# Shaping an antibody Fv around a bacterial DUF5659 domain

A tyrosine at the end of a helix, almost at the C-terminus, is the landmark of this site on a bacterial DUF5659 domain-containing protein. Binding here, like every structure described, is a computer prediction and has not been measured.

Target: MRKDVTSLFETSSLPLAGAIICSGISLDSVVKNPDGKSVFIFDRSNNPGLDQVIQDFWKKSLRTEPNAFWEAIRFLKSRIYGG

Starting Fv: VH: QVQLVQSGAEVKKPGSSVKVSCKASGGSVSIGPVSWVRQAPGQGLEWMGWIFSIFGLKNYAQKFQGRVIITADESSNTAYMELNSLKSEDTAVYYCAKDELTEEELFSTDPAPKSQIWGQGTMVTVSS VL: DIVLTQTPLSLPVSLGDQASISCRSSQSPLDLDGFSYIHWYLQKPGQSPKLLIYKVSNRASGVPDRFSGSGSGTDFTLKISRVEAEDLGVYFCSQTINGPTITFGAGTKLELK

Backbone model:
């Protein structure tokens, strides 16, 4: 079944992607832009809270547990460097 | 300016081990990947593995799995490569190479090496 | 796995010549998942290797604009528009393979006629 492209959220921001993961939203995929930057993909269709997390992150009102955030960052880095 | 200084040349017997050090100055060994590459006399380059210690990441080339251990010690600002069960085919110059990352690049999603510093190389000779 | 074939293995030149070095990969970076790219290194006589070009065509910091990289699919080229004495040495292409694995070509020696 083909995913609805409008349901996908893309970001190359490591802090934002880490915060999304810490909020209980699983990474859907990692893709490569034509310029070679890694982009993290999250699926809204199974994650109705995604837009609220994004908004809270930019409003600086999102709270996360520090060790969980660091582990999310390490996980994302491992996907970039092939871990 | 970042510099990498490696430990001196070593002569080893088959079956023994070698541990080569790579001391960074002018920058942290933990900020950016440190790779290990070797070059046998008159031969090309062969990648062995890398460590990106601030994130706790390391990987080894399949050929060296089980024989190579790559570590970093932040307190001495030094990376290490240990190769066990040495054979005469392991005679080579061993290089460390470090990606130079800015603070912004540290959290970039672009893993490409844009700037690298290489150590001077360490000759390891394995002879019976 | 991935084999990089460089041609020529030796390239005699005069200073001021243009030089062109080819690298052919047994598997396109575009056909590999994750982070697979072609890079170029120069090793001058008696020195450690130095990164010249990353991700096919991007010059590394401090690399003169007389160096250019190009290519797509399985075929990649390094060009030097005007060879200078400091450019002599061995050029290696490399291909990153799923992050932790890097393959090097056998090298091309750029030397004076």
């Amino acid at each position: 079944m083909r995913k609805d492209v409008t349901s996908l959220f893309e970001t190359s921001s490591l802090p934002l992607a880490g915060a999304i993961i810490c909020s209980g939203i699983s990474l859907d995929s990692v893709v490569k832009n034509p310029d070679g930057k890694s982009v993290f993909i999250f699926d809204r269709s199974n994650n109705p809270g995604l837009d609220q997390v994004i908004q809270d992150f930019w409003k600086k009102s999102l709270r996360t547990e520090p060790n969980a955030f660091w582990e999310a960052i390490r996980f994302l880095k491992s996907r970039i460097y092939g871990g | 300016q970042v510099q990498l200084v490696q430990s001196g040349a070593e002569v080893k017997k088959p079956g023994s081990s070698v541990k080569v050090s790579c001391k960074a100055s002018g920058g942290s060994v933990s900020i950016g990947p440190v790779s290990w590459v070797r070059q046998a006399p008159g031969q090309g380059l062969e990648w062995m593995g890398w460590i990106f210690s601030i994130f706790g990441l390391k990987n080894y080339a399949q050929k060296f799995q089980g024989r190579v251990i790559i570590t970093a010690d932040e307190s001495s600002n030094t990376a290490y490569m240990e190769l066990n069960s040495l054979k005469s085919e392991d005679t080579a110059v061993y290089y460390c190479a470090k990606d130079e990352l800015t603070e912004e690049e540290l959290f970039s999603t672009d893993p490409a090496p844009k700037s690298q510093i290489w150590g001077q190389g360490t000759m390891v000779t394995v002879s019976s | 796995d991935i084999v990089l074939t460089q041609t020529p293995l030796s390239l005699p030149v005069s200073l001021g010549d243009q030089a062109s070095i080819s690298c052919r990969s047994s598997q396109s970076p575009l056909d590999l998942d994750g982070f697979s790219y072609i890079h170029w290194y120069l090793q001058k006589p008696g020195q450690s290797p130095k990164l010249l070009i990353y991700k096919v065509s991007n010059r590394a910091s401090g690399v003169p604009d007389r160096f250019s990289g190009s290519g797509s699919g399985t075929d990649f080229t390094l060009k030097i528009s005007r060879v200078e004495a400091e450019d002599l040495g061995v050029y290696f292409c490399s291909q990153t393979i799923n992050g932790p694995t890097i393959t090097f070509g056998a090298g091309t020696k750029l030397e004076l006629k």

Binder residues carry a VH or VL label and are numbered sequentially along each chain; unlabelled residues belong to the target. At the start, VH Pro33, Trp50, Phe52 and Pro111 surround that tyrosine, Tyr81, while CDR-H3 pairs with the strand at Ser38. Each design is compared with the parent sequence, the best so far.

## Design 1

VH L57E/P111F with VL F35V/P100I renders the binder less sticky in the prediction. No reliable pose emerges. In the parent, VH Leu57 lies against Lys77 and Ser78, VH Pro111 against Ile80 and Tyr81, and VL Phe35 against Ser38 and Ile80. Changing the charge or shape of these nonpolar side chains may spoil their fit.

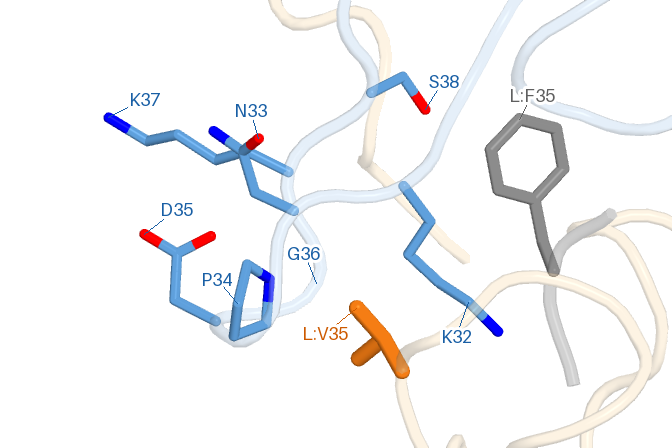
VL F35V, overlaid on the parent's pose beside Lys32 through Ser38, with the old side chain gray, the new one orange and target residues blue. Throughout, dashed lines are the polar contacts of just the one model drawn; the description keeps to bonds found in a majority of the models.

## Design 2

The predicted effect of VH I54T with VL Y37K is weaker binding. The pose is unresolved. VH Ile54 only grazes Trp70 in the parent, but VL Tyr37 rests on Lys32, where a lysine could bring like charges together.

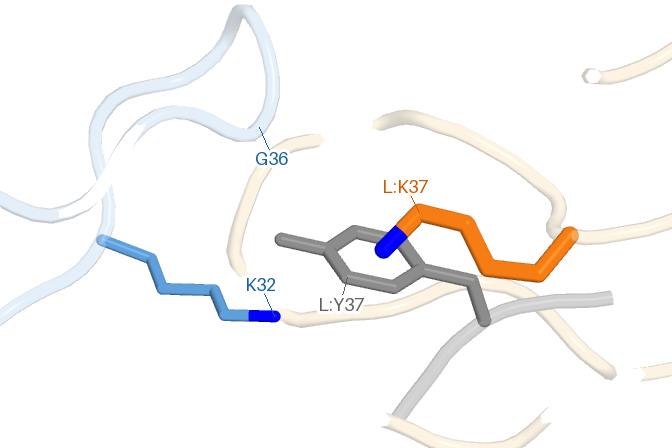
VL Y37K with Lys32 and Gly36.

## Design 3

After VH L101M/F107W, the binder is expected to gain affinity. VH Phe107 packs against Leu14, and the tryptophan extends this to Pro15 and Ile73, suggesting that its broader ring covers the hydrophobic patch better. VH Met101 merely brushes Tyr81. Both mutations enter the parent sequence.

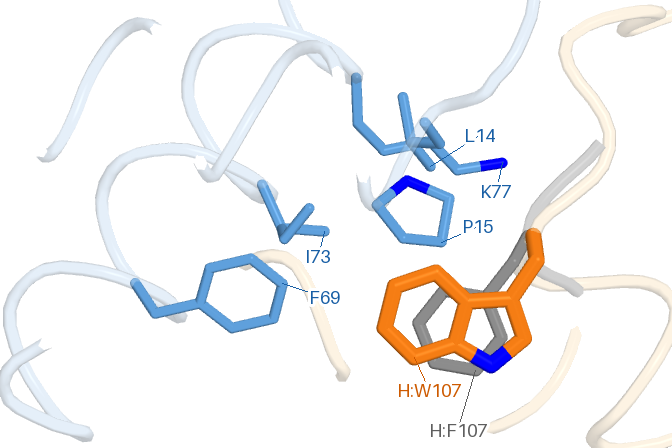
VH F107W with Leu14, Pro15, Phe69, Ile73 and Lys77.

## Design 4

Owing to VH W107F with VL F35Y, the modelled complex weakens. Restoring VH Phe107 gives up Ile73, consistent with a preference for the larger ring. VL Tyr35 also keeps Lys32 but trades Gly36, Lys37 and Ser38 for Asn33 and Pro34, so either mutation could be responsible.

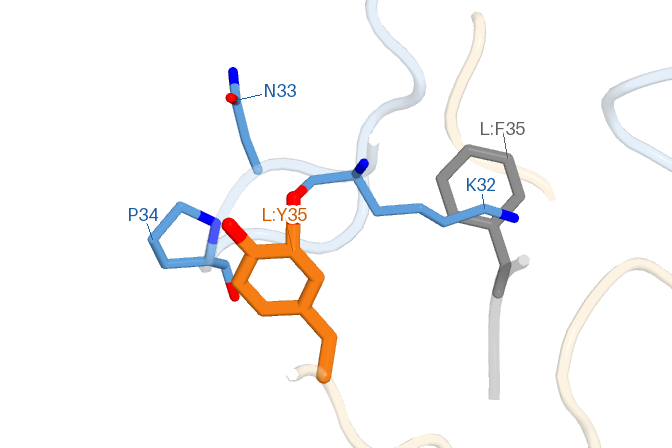
VL F35Y with Lys32, Asn33 and Pro34, the parent overlaid on the new pose.

## Design 5

For VH D110F with VL F35W, much weaker binding is predicted. No dependable pose is found. Both parent residues sit by the turn around Gly36, VH Asp110 only lightly, and bulkier rings may crowd it.

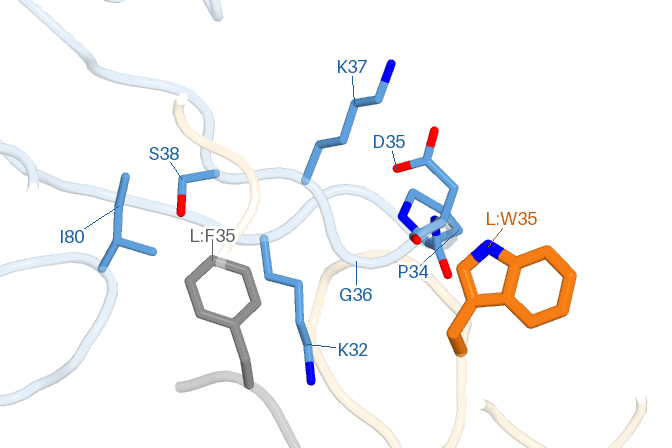
VL F35W, overlaid on the parent's pose near Lys32, Pro34 through Ser38, and Ile80.

## Design 6

The VH T109V/D110N/P111R variant with VL P29S is predicted to bind far less tightly. Its placement is uncertain. VH Thr109 normally packs against Leu14, Phe40 and Ile80 while hydrogen bonding to Ser38. Valine has a similar shape but no hydroxyl, and replacing VH Pro111 may also loosen the loop.

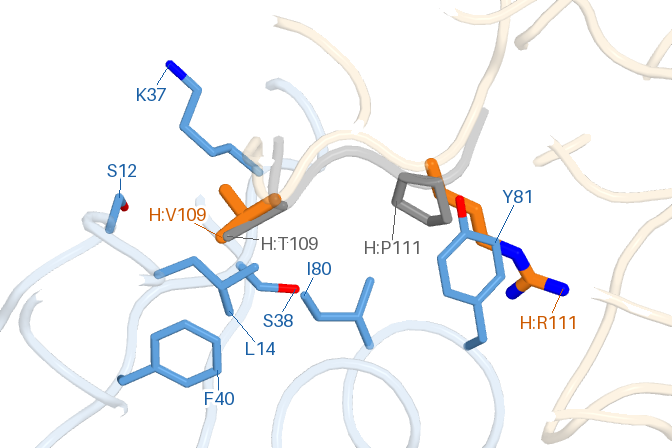
VH T109V/P111R with Ser12, Leu14, Ser38, Phe40, Ile80 and Tyr81.

## Design 7

VH F52K/F55T/L106I with VL F35L makes the modelled binder far less sticky. No convincing pose remains. The mutations remove the rings that VH Phe52 lays on Tyr81, VH Phe55 on Trp70 and Lys77, and VL Phe35 on the turn, plausibly sacrificing too much packing.

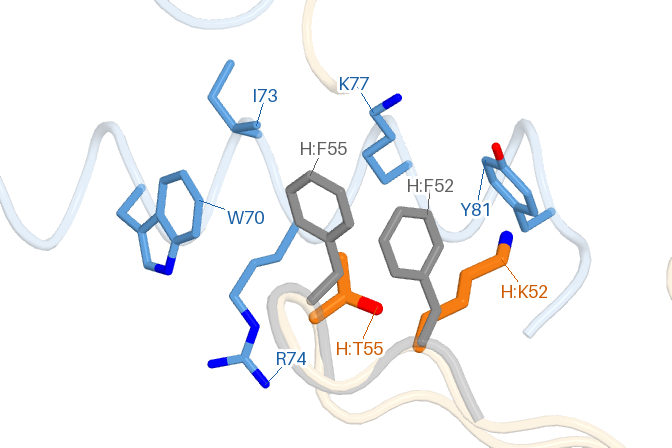
VH F55T/F52K, overlaid on the parent's pose near Trp70, Arg74, Lys77 and Tyr81.

## Design 8

The expected effect of VH L106F with VL Y37M is stronger binding. VH Phe106 keeps the backbone hydrogen bond to Lys77 and adds packing on Trp70, a natural partner for an aromatic ring. VL Met37 settles against Asp35, which the tyrosine only skimmed.

Elsewhere, VL Asn98 gains a hydrogen bond to Lys32 and VH Leu57 trades Lys77 for Tyr81, while backbone bonds from VH Phe55 to Arg74 and VH Thr109 to Ser38 lapse. Both mutations are carried forward.

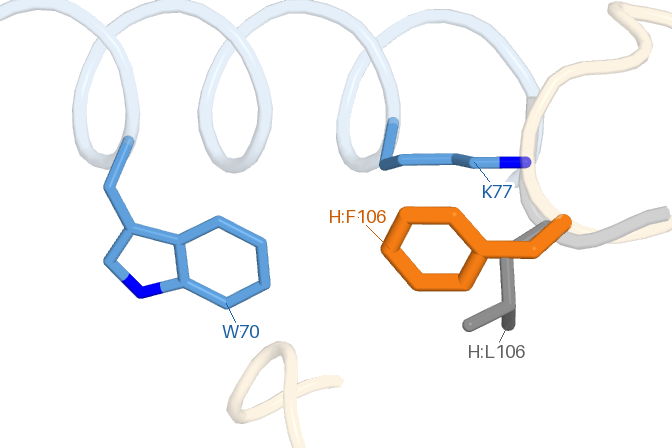
VH L106F with Trp70 and Lys77.

## Design 9

After VH F52I/T109A/D110G with VL G99L, predicted affinity falls steeply. The complex has no trustworthy pose. Alanine lacks the hydroxyl and some of the bulk of VH Thr109, glycine removes the side chain that VH Asp110 sets against Lys37, and Tyr81 loses the ring of VH Phe52. Any of these could matter.

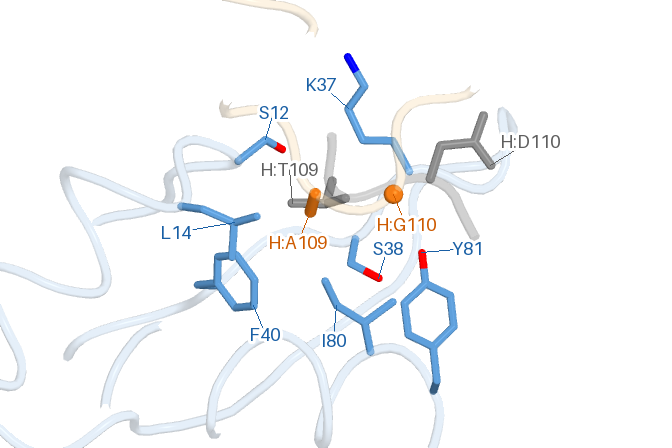
VH T109A/D110G with Ser12, Leu14, Lys37, Ser38, Phe40 and Ile80.

## Design 10

With VH I54L/F55W/E105D and VL G99S, the modelled complex stays about as strong as before. VH Trp55 adds Ile73 to its partners and VH Pro33 regains Tyr81, but VH Leu54 makes lighter contact with Trp70 than isoleucine does. These changes may offset one another. The parent sequence stays.

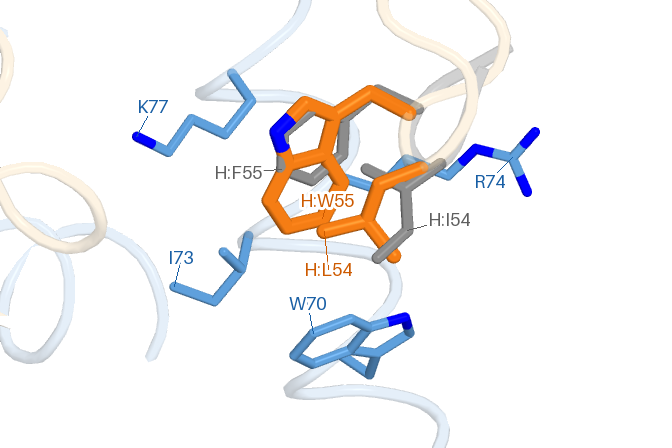
VH F55W/I54L with Trp70, Ile73, Arg74 and Lys77.

## Design 11

For VH I54L/E105D with VL D33N/V56I, the prediction is improved binding. This time, next to VH Phe55, VH Leu54 keeps its packing on Trp70 and adds a backbone hydrogen bond to Arg74. VH Asp105 only grazes Lys77, and neither VL position makes lasting contact. The VH pair also appears in Design 10, so its value may depend on the accompanying mutations. All four join the parent sequence.

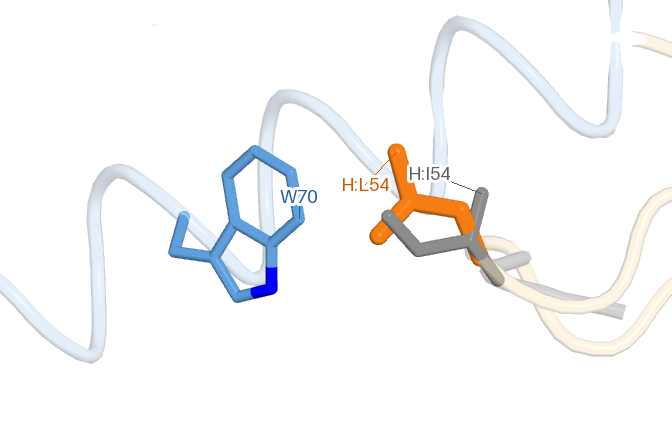
VH I54L with Trp70.

## Design 12

The VH W107F/T109D/Q116E variant with VL N98P is expected to bind much less tightly. No pose can be assigned with confidence. Aspartate would put a charge among the nonpolar neighbours of VH Thr109, the ring at VH 107 shrinks, and proline lacks the amide with which VL Asn98 bonds to Lys32.

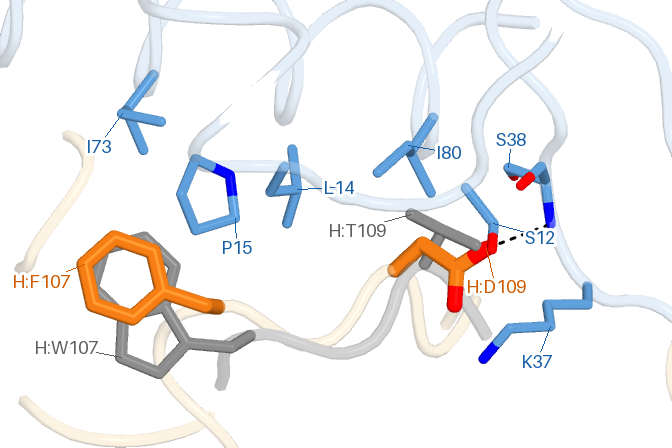
VH T109D/W107F with Leu14, Pro15, Ser38, Ile73 and Ile80.

## Design 13

VH F52L/L54V/D110S/P111Q leaves the binder far less sticky in the prediction. VH Val54 loses the backbone bond to Arg74, and VH Ser110 hardly reaches Lys37. Yet VH Leu52 still meets Tyr81, and VH Gln111 both Ile80 and Tyr81, so the contacts only partly explain so large a drop.

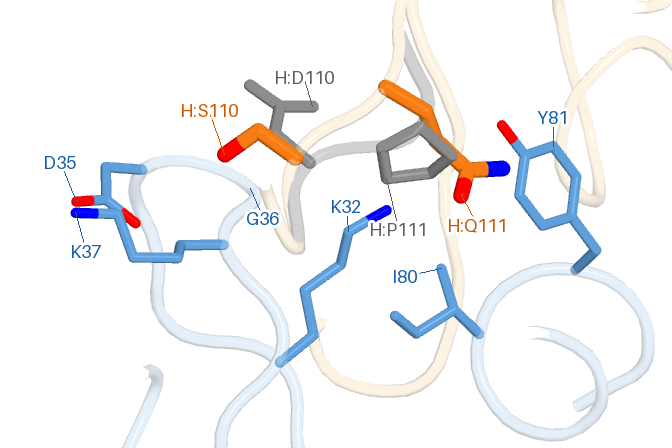
VH P111Q/D110S with Gly36, Lys37, Ile80 and Tyr81.

## Design 14

The predicted effect of VH G56Q/T109D is much weaker binding. The pose shifts. VH Asp109 keeps backbone pairing with Ser38 but loses the side-chain hydrogen bond and leaves Ser12, Leu14 and Ile80 while meeting Lys37, as though its charge were avoiding the nonpolar surface. VH Gln56, like the glycine, just brushes Arg74.

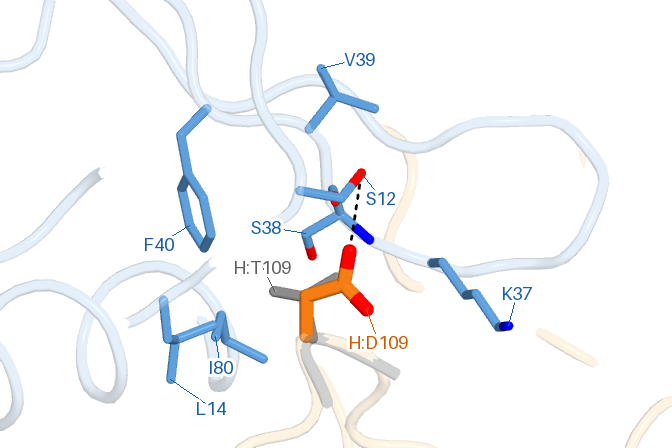
VH T109D with Ser12, Leu14, Lys37, Ser38, Phe40 and Ile80.

## Design 15

After VH T109D with VL N98P, the binder shows a large loss in computed affinity. The pose moves, and neither new residue holds any contact. VH Leu57 also leaves Tyr81, although VL Asn33 picks up Lys32. Aspartate at VH 109 accompanies a steep loss in different combinations, which implicates it without testing it alone.

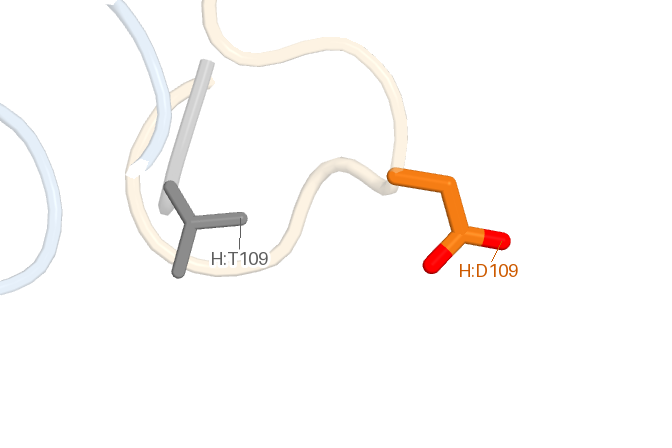
VH T109D, the parent overlaid on the new pose, with no target residue near enough to draw.

## Design 16

Owing to VH L54F/F55L/F106L with VL N98Y, the modelled complex weakens sharply. VH Phe54 keeps its predecessor's contacts, but both new leucines lose Trp70, and VH Leu55 also trades Arg74 for Tyr81. VL Tyr98 swaps the Lys32 hydrogen bond for packing on Lys32, Tyr81 and Gly82. Thinner aromatic cover over Trp70 is one plausible cause.

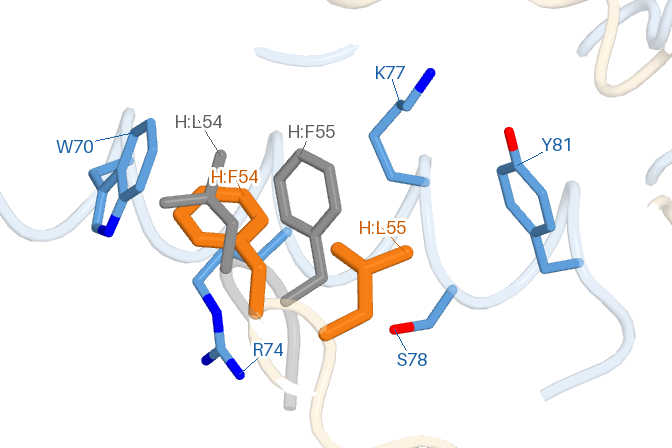
VH F55L/L54F with Trp70, Arg74, Lys77, Ser78 and Tyr81.

## Design 17

For VH F52Y/F106M/P111R with VL F35I, weaker binding is predicted. VH Tyr52 keeps Tyr81, while VH Arg111 retains its packing and adds a hydrogen bond to the Tyr81 backbone. However, VH Met106 loses Trp70 and VL Ile35 leaves Pro34 and Gly36. The lost ring contacts seem to outweigh the new bonds, including one from VL Ser36 to Pro34.

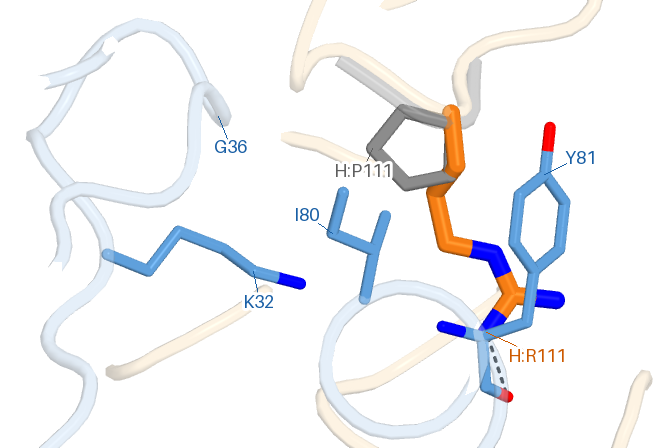
VH P111R with Lys32, Gly36, Ile80 and Tyr81.

## What this target wants

The best sequence is Design 11, carrying VH I54L/L101M/E105D/L106F/F107W and VL D33N/Y37M/V56I. It is predicted to bind far better than the start, with moderate confidence in its interface.

Final Fv: VH: QVQLVQSGAEVKKPGSSVKVSCKASGGSVSIGPVSWVRQAPGQGLEWMGWIFSLFGLKNYAQKFQGRVIITADESSNTAYMELNSLKSEDTAVYYCAKDEMTEEDFWSTDPAPKSQIWGQGTMVTVSS VL: DIVLTQTPLSLPVSLGDQASISCRSSQSPLDLNGFSMIHWYLQKPGQSPKLLIYKISNRASGVPDRFSGSGSGTDFTLKISRVEAEDLGVYFCSQTINGPTITFGAGTKLELK

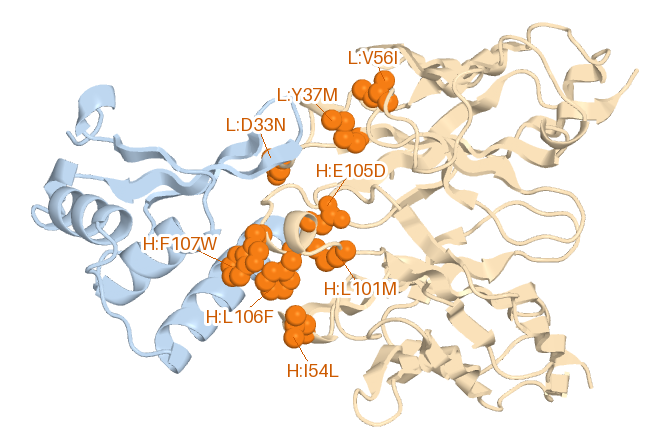
The whole final complex, with the target pale blue, the binder pale orange and side chains that differ from the start as orange spheres.

The predictions favor broad nonpolar cover for the helices: tryptophan at VH 107 over Leu14, Pro15 and Ile73, and VH Leu54 with aromatic rings at VH 55 and 106 around Trp70. Tyr81 stays enclosed by VH Pro33, Trp50, Phe52, Leu57 and Pro111.

At the strand, they favor threonine at VH 109, which combines nonpolar packing with a hydroxyl for the Ser38 backbone, and VH Asp110 beside Lys37. VL Phe35 and Met37 cover the turn, while VL Lys55 hydrogen bonds to the Asp35 backbone and VL Asn98 to Lys32.

Because mutations always arrive in groups, each preference is an inference. The predictions argue against a charge at VH 109, replacing the aromatic rings around Trp70 with smaller side chains, and changing VH Asp110, VH Pro111 or VL Phe35.